The target is Intradiol ring-cleavage dioxygenases domain-containing protein.

Target sequence: MERRHFLALWTLLFAPSLKAKTPMRPTPAQTEGPFYPVVNIPLRQNLILQSEGLVGEPIVLQGKVVDTTGNPVSGIKVEIWQCDGQGIYEHPKQPNNDKFDAHFAGFGAVETQSDGRYLFQTLYPVPYASRPPHIHVKLWRDNQELLTTQLYLKGNTGDEWWGGKARDSLQFETILFDGRLTGEFNFVIG

Starting minibinder sequence: QQNMTLEEMAEDIMDAMKFLAFLKRKLAESSDELERAILKVEIDALQGELEKRIARYIEKAAA

Predicted starting complex, target first:
């Protein structure tokens, strides 16, 4: 009888912690910067308007939006904006904005589906001025801004002093998948 | 962002101040006209952001 209770206790101790959850840390915010679009950002998944003549390396950027328990969140508008392959933003405050690459759209948006997923066809980010390569992101639920942040290439977040640990969790790397460079990043809201 | 503690807000302000100092150093070292123009735009935007963050911090600390 004592051994049966001991085995049952050990079984409970080694059972998966299906009821216990460690909350995921929310994705940290980053500055919006000066070039958030001054027009309504269209629902546009593919920022590559014309492949012929395009400057830069096309990538797929994808992932999920989840809450702090890891559950996918649908109906989130994911906006991105970034410079073109020359390091020029599609924005009236950008110096030399008349040189912006017409083969690229400098911003776009998608809404997450029931599985919480988002996907963009965009460019491998290039440096801008003193900034490391980055992609700006803003998340909305309806008219409520949930997050403004930036994504960085793995190992290239800029000066360790500037932004510190926050940028450690804002990195993606690209891998070749189905003939296309593909990056994955999951946003945690909450 | 609306749920930030005063400590988290102070850290955010400190990061912004450090980045602002970095940008001003880059501007002081730059002789390229386009680079200087870009840095001036970035510095002006960050100064405006910093002022808003400080104002929110003061308002929350007074509540």

All structures and binding effects here are computed rather than measured, and may be mistaken.

## Positions 15 and 18

What affinity change is expected from turning the binder's aspartate 15 to serine and lysine 18 to glutamate? None to speak of. Both sit on the first helix. Ser15 grazes the target's Trp162 and Gly163, while position 18 trades the target's Trp161 for Trp162, perhaps an even exchange. The starting sequence remains the working design.

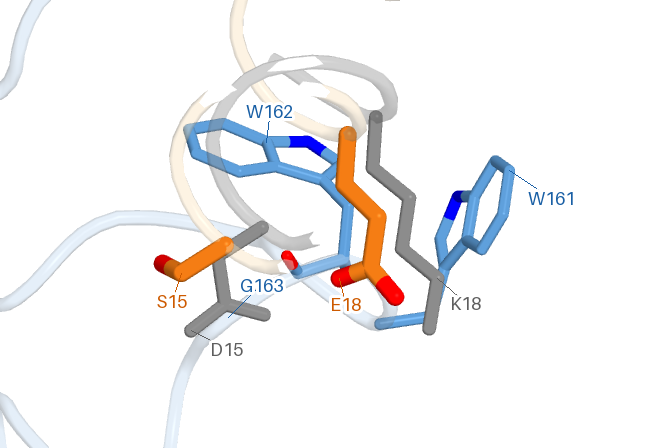
Positions 15 and 18 become serine and glutamate near the target's Trp161, Trp162 and Gly163, with old side chains gray, new ones orange and target residues blue. In every panel, a dashed line is a polar contact in that particular model; some don't hold up in repeat predictions, and the text doesn't count them.

## Position 45

Should changing alanine 45 to histidine be considered a downgrade? No, it is a predicted upgrade. On the second helix, alanine rests against only the target's Pro34. Histidine also packs against Gly33 and hydrogen-bonds to its backbone, so a longer, polar side chain seems to suit this loop. His45 joins the working design.

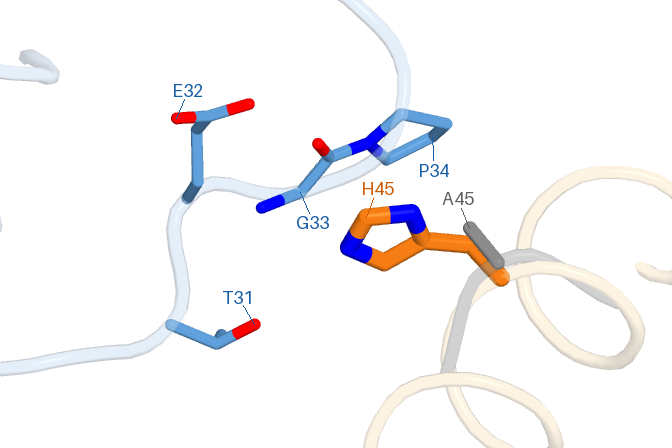
Alanine 45 to histidine, beside the target's Gly33 and Pro34.

## Positions 18 and 45

Does a candidate changing lysine 18 to glycine and histidine 45 to alanine bind worse than the working design? Yes, worse, by prediction. Gly18 hardly reaches the target's Trp161, and Ala45 gives up both the packing and the hydrogen bond with Gly33. Undoing the previous gain probably contributes, and neither change is kept.

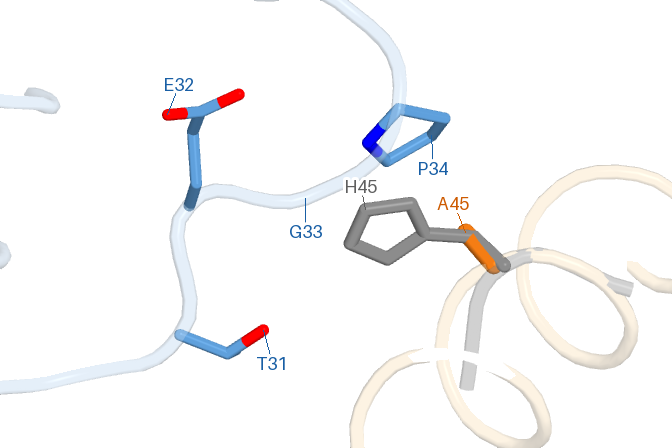
Histidine 45 to alanine, beside the target's Gly33 and Pro34.

## Positions 15 and 49

How should changing aspartate 15 to threonine and glutamate 49 to asparagine affect complex formation? It is predicted to be disfavoured. Position 15 only skims the target either way, and the shorter Asn49 loses a faint touch on the target's Thr31. The binder's Phe22 also leaves the target's Ser130. These small losses do not clearly explain the result, and the pair is dropped.

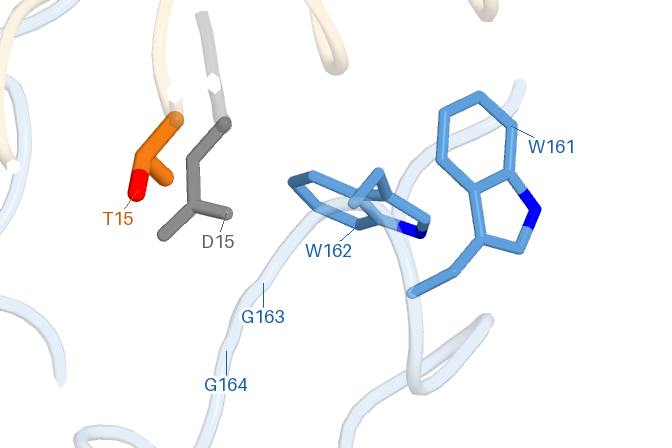
Aspartate 15 to threonine, near the target's Trp161 through Gly164.

## Positions 19 and 38

How does a candidate changing phenylalanine 19 to leucine and isoleucine 38 to valine bind, compared with the working design? More weakly, in the model. Leu19 keeps the target's Trp162 but swaps Arg131 for Thr31. Val38 keeps Pro95 and Tyr128 and adds Ala129. However, the binder's Lys18 and Phe22 lose their packing on the target's Trp161 and Ser130, suggesting a looser first helix. Neither change is retained.

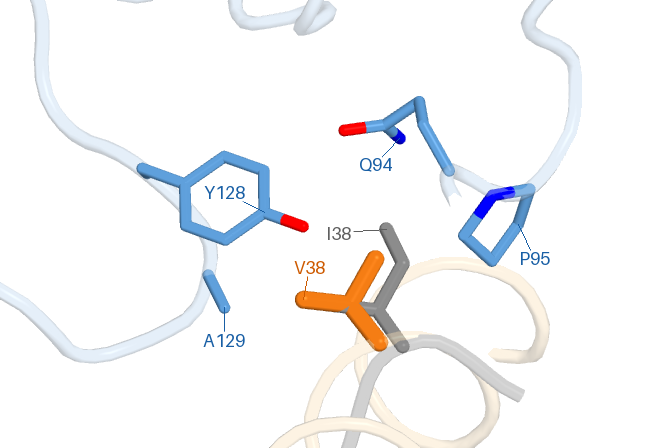
Isoleucine 38 to valine, among the target's Pro95, Tyr128 and Ala129.

## Positions 26 and 34

What is the expected effect on affinity of lysine 26 to alanine with leucine 34 to serine? A decrease. Lys26 lies against the target's Ser130, and Leu34, early in the second helix, covers Pro95 and Asn96. Their smaller replacements only brush Ser130 and Asn96, so lost packing is the likely cost. The working design stands.

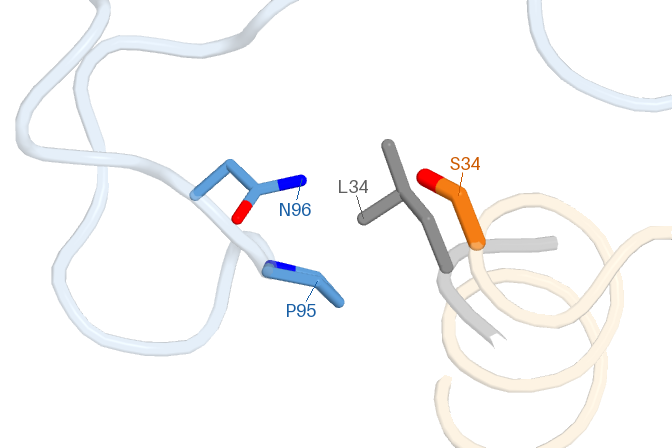
Leucine 34 to serine, by the target's Pro95 and Asn96.

## Positions 39 and 45

Is changing leucine 39 to glutamine and histidine 45 to glutamate a step down? Yes, a predicted downgrade. Gln39 loses a light touch on the target's Ser130. Glu45 still meets Gly33, but without the hydrogen bond or the packing on Pro34, and the binder shifts. Unlike histidine, a charged glutamate cannot donate a hydrogen bond, which may matter here. Both changes are discarded.

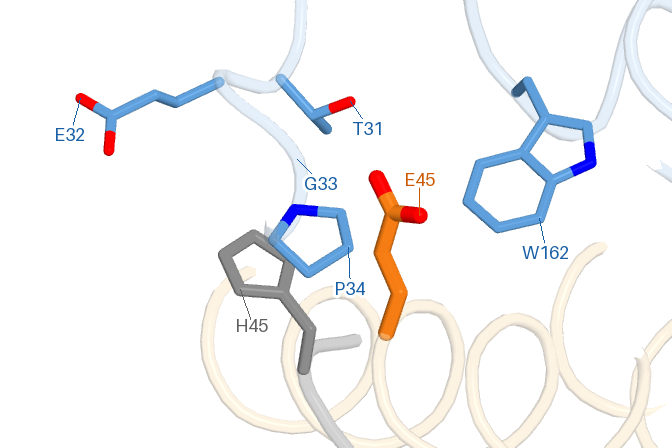
Histidine 45 to glutamate, by the target's Thr31 through Pro34 and Trp162.

## Positions 15 and 38

Is binding worse with aspartate 15 to serine and isoleucine 38 to phenylalanine? Yes, it is predicted to be far worse. The binder has no reliable placement, so there are no new contacts to read. Since Ser15 appears in an earlier neutral candidate, suspicion falls on Phe38, whose rigid ring may not fit against the target's Pro95 and Tyr128. The pair is set aside.

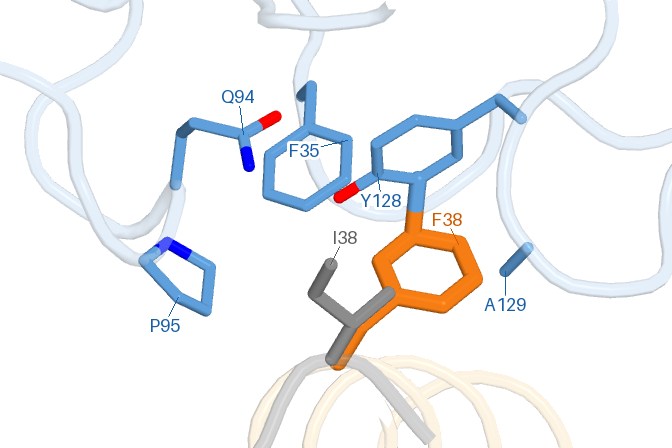
Isoleucine 38 to phenylalanine, with the target's Phe35, Pro95 and Tyr128.

## Positions 22 and 38

What do phenylalanine 22 to lysine and isoleucine 38 to methionine do to complex formation? They are predicted to disfavour it. Position 22 exchanges packing on the target's Ser130, Trp161 and Trp162 for salt bridges with Asp159 and Glu160. Met38 adds Phe35 and Gln94 to its neighbours, and the binder shifts. Exposed salt bridges may not repay the lost aromatic packing, though either change could be responsible. Neither is kept.

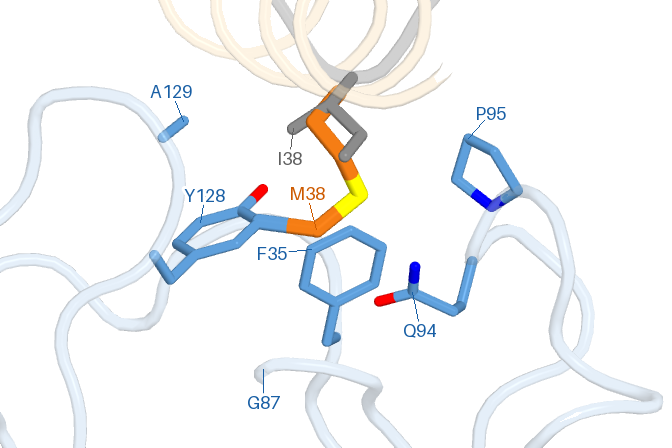
Isoleucine 38 to methionine, among the target's Phe35, Gln94, Pro95 and Tyr128.

## Positions 12 and 18

How does binding compare after changing aspartate 12 to phenylalanine and lysine 18 to glycine? It is modelled as much tighter. Asp12, on the first helix, has no lasting contact, whereas Phe12 lies against the target's Ala29, Gln30 and Thr31. Gly18 gives up Trp161 and just grazes Trp162. The binder's Gln1 also gains hydrogen bonds to the target's Glu145 and Thr148. The new ring is a plausible source of the gain, and both changes enter the working design.

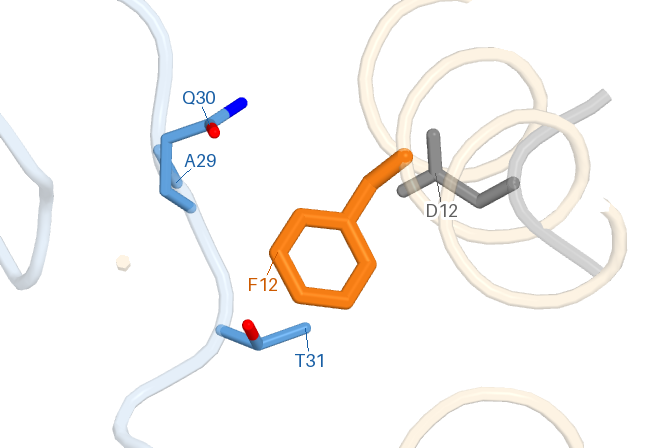
Aspartate 12 to phenylalanine, by the target's Ala29, Gln30 and Thr31.

## Positions 11 and 26

What shift in affinity is expected from glutamate 11 to leucine and lysine 26 to methionine? Hardly any. Leu11 loses a marginal contact with the target's Arg25, and Met26 touches Ser130 more lightly than lysine does. Neither charge seems essential here, and the working design stays as it is.

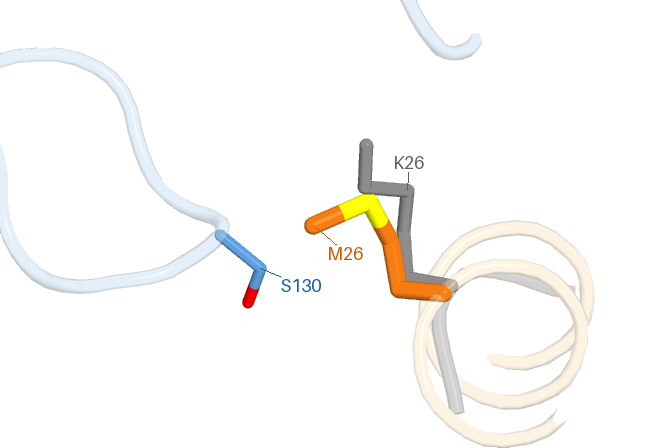
Lysine 26 to methionine, next to the target's Ser130.

## Positions 2 and 22

Would glutamine 2 to arginine with phenylalanine 22 to histidine count as a downgrade? No, the prediction is essentially a lateral move. In the binder's opening loop, position 2 trades a hydrogen bond to the target's Gln144 for packing on Pro26. His22 keeps both target tryptophans and hydrogen-bonds to the backbone of Ser130. Gains and losses may cancel, and the pair is not adopted.

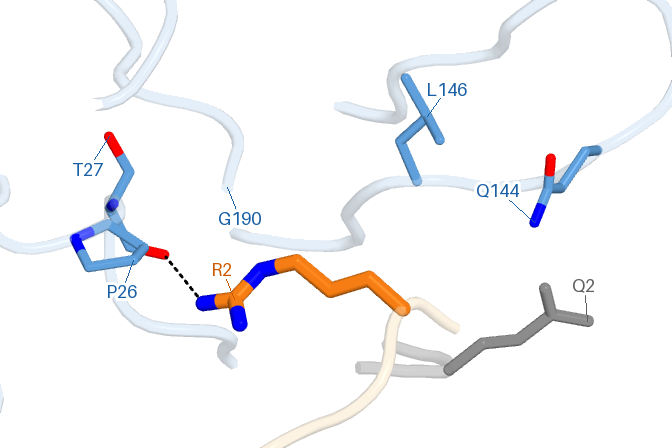
Glutamine 2 to arginine, near the target's Pro26 and Gln144.

## Position 12

Does changing phenylalanine 12 to glutamate make a worse binder? Yes, a far worse one, by prediction. Packing on the target's Ala29, Gln30 and Thr31 disappears, as do the hydrogen bonds from the binder's Gln1. This lone change isolates the importance of Phe12, which stays. Both acidic residues tried here fail to make steady contact, suggesting that this patch prefers a broad nonpolar face.

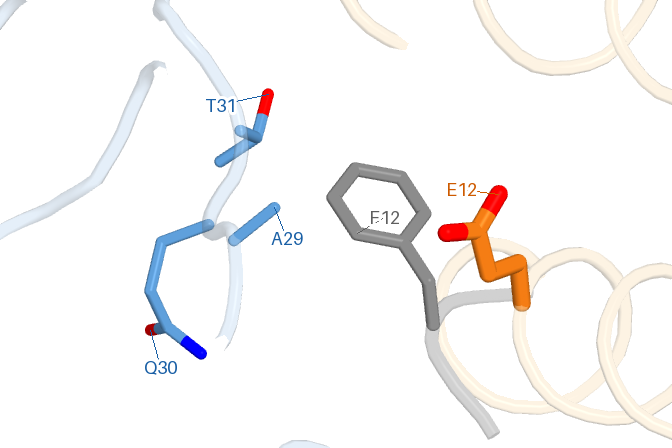
Phenylalanine 12 to glutamate, by the target's Ala29, Gln30 and Thr31.

## Positions 42 and 46

How does complex formation respond to glutamate 42 to glutamine and leucine 46 to phenylalanine? It is predicted to be strongly disfavoured. Local contacts on the second helix differ little: Gln42 still skims the target's Tyr128, Ala129 and Arg131, though not Pro34, and Phe46 still meets Thr31. Yet the binder shifts and its Gln1 loses its hydrogen bonds. Added bulk or lost charge could be the cause, and both changes are dropped.

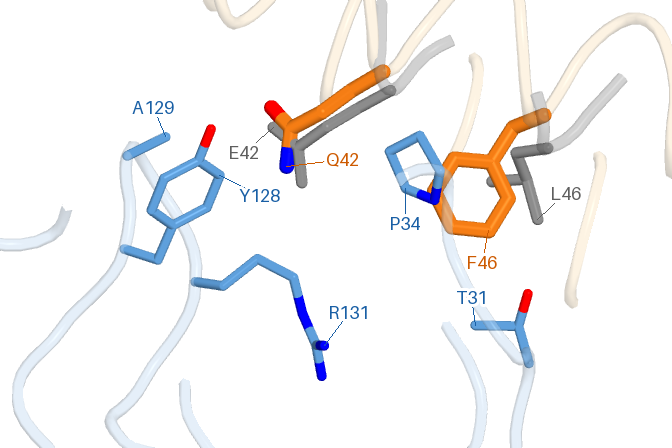
Glutamate 42 to glutamine and leucine 46 to phenylalanine, near the target's Thr31, Pro34, Tyr128 and Arg131.

## Positions 19 and 22

How does a candidate changing phenylalanine 19 to leucine and phenylalanine 22 to histidine bind, relative to the working design? More tightly, the model predicts. Leu19 keeps the target's Arg131, and His22 hydrogen-bonds to the backbone of Ser130, while both release the tryptophans. The binder's Ala21 now meets the target's Trp161, and its Asp15 meets Arg167, despite nearing the like-charged Asp159. Smaller side chains may let this helix settle differently. Neither change improves its earlier pairing, so neither earns sole credit. Both are kept.

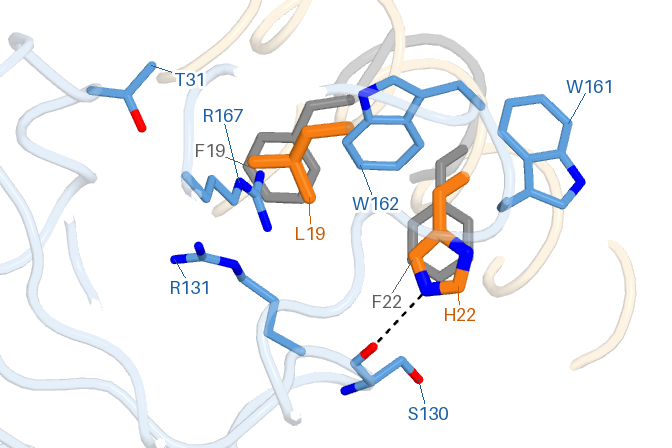
Phenylalanines 19 and 22 become leucine and histidine, near the target's Ser130, Arg131, Trp161, Trp162 and Arg167.

## The resulting design

The best design overall carries Phe12, Gly18, Leu19, His22 and His45, and is predicted to bind far better than the start.

Final sequence: QQNMTLEEMAEFIMDAMGLLAHLKRKLAESSDELERAILKVEIDHLQGELEKRIARYIEKAAA

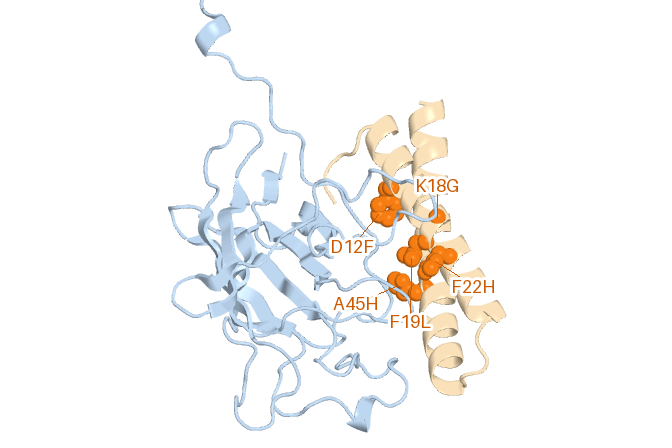
The whole final complex, with the target pale blue, the binder pale orange and side chains that differ from the start as orange spheres.

What does this target want from a binder? The predictions most clearly favor an aromatic ring at position 12, against the target's Ala29 through Thr31, and histidine at 45, bonding to the backbone of Gly33. With less direct evidence, they favor nonpolar Leu34 and Ile38 over the target's Pro95, and Leu19 paired with His22 beside its Arg131 and Ser130. In the final model, the binder's first two residues also pair with a target strand, and its Glu11 and Asp15 form salt bridges with the target's Arg25 and Arg167.

The predictions argue against an acid at position 12 or alanine at 45. Judging from paired changes only, they also discourage glutamate at 45, lysine at 22, shrinking 26 and 34 together, and phenylalanine at 38 or 46.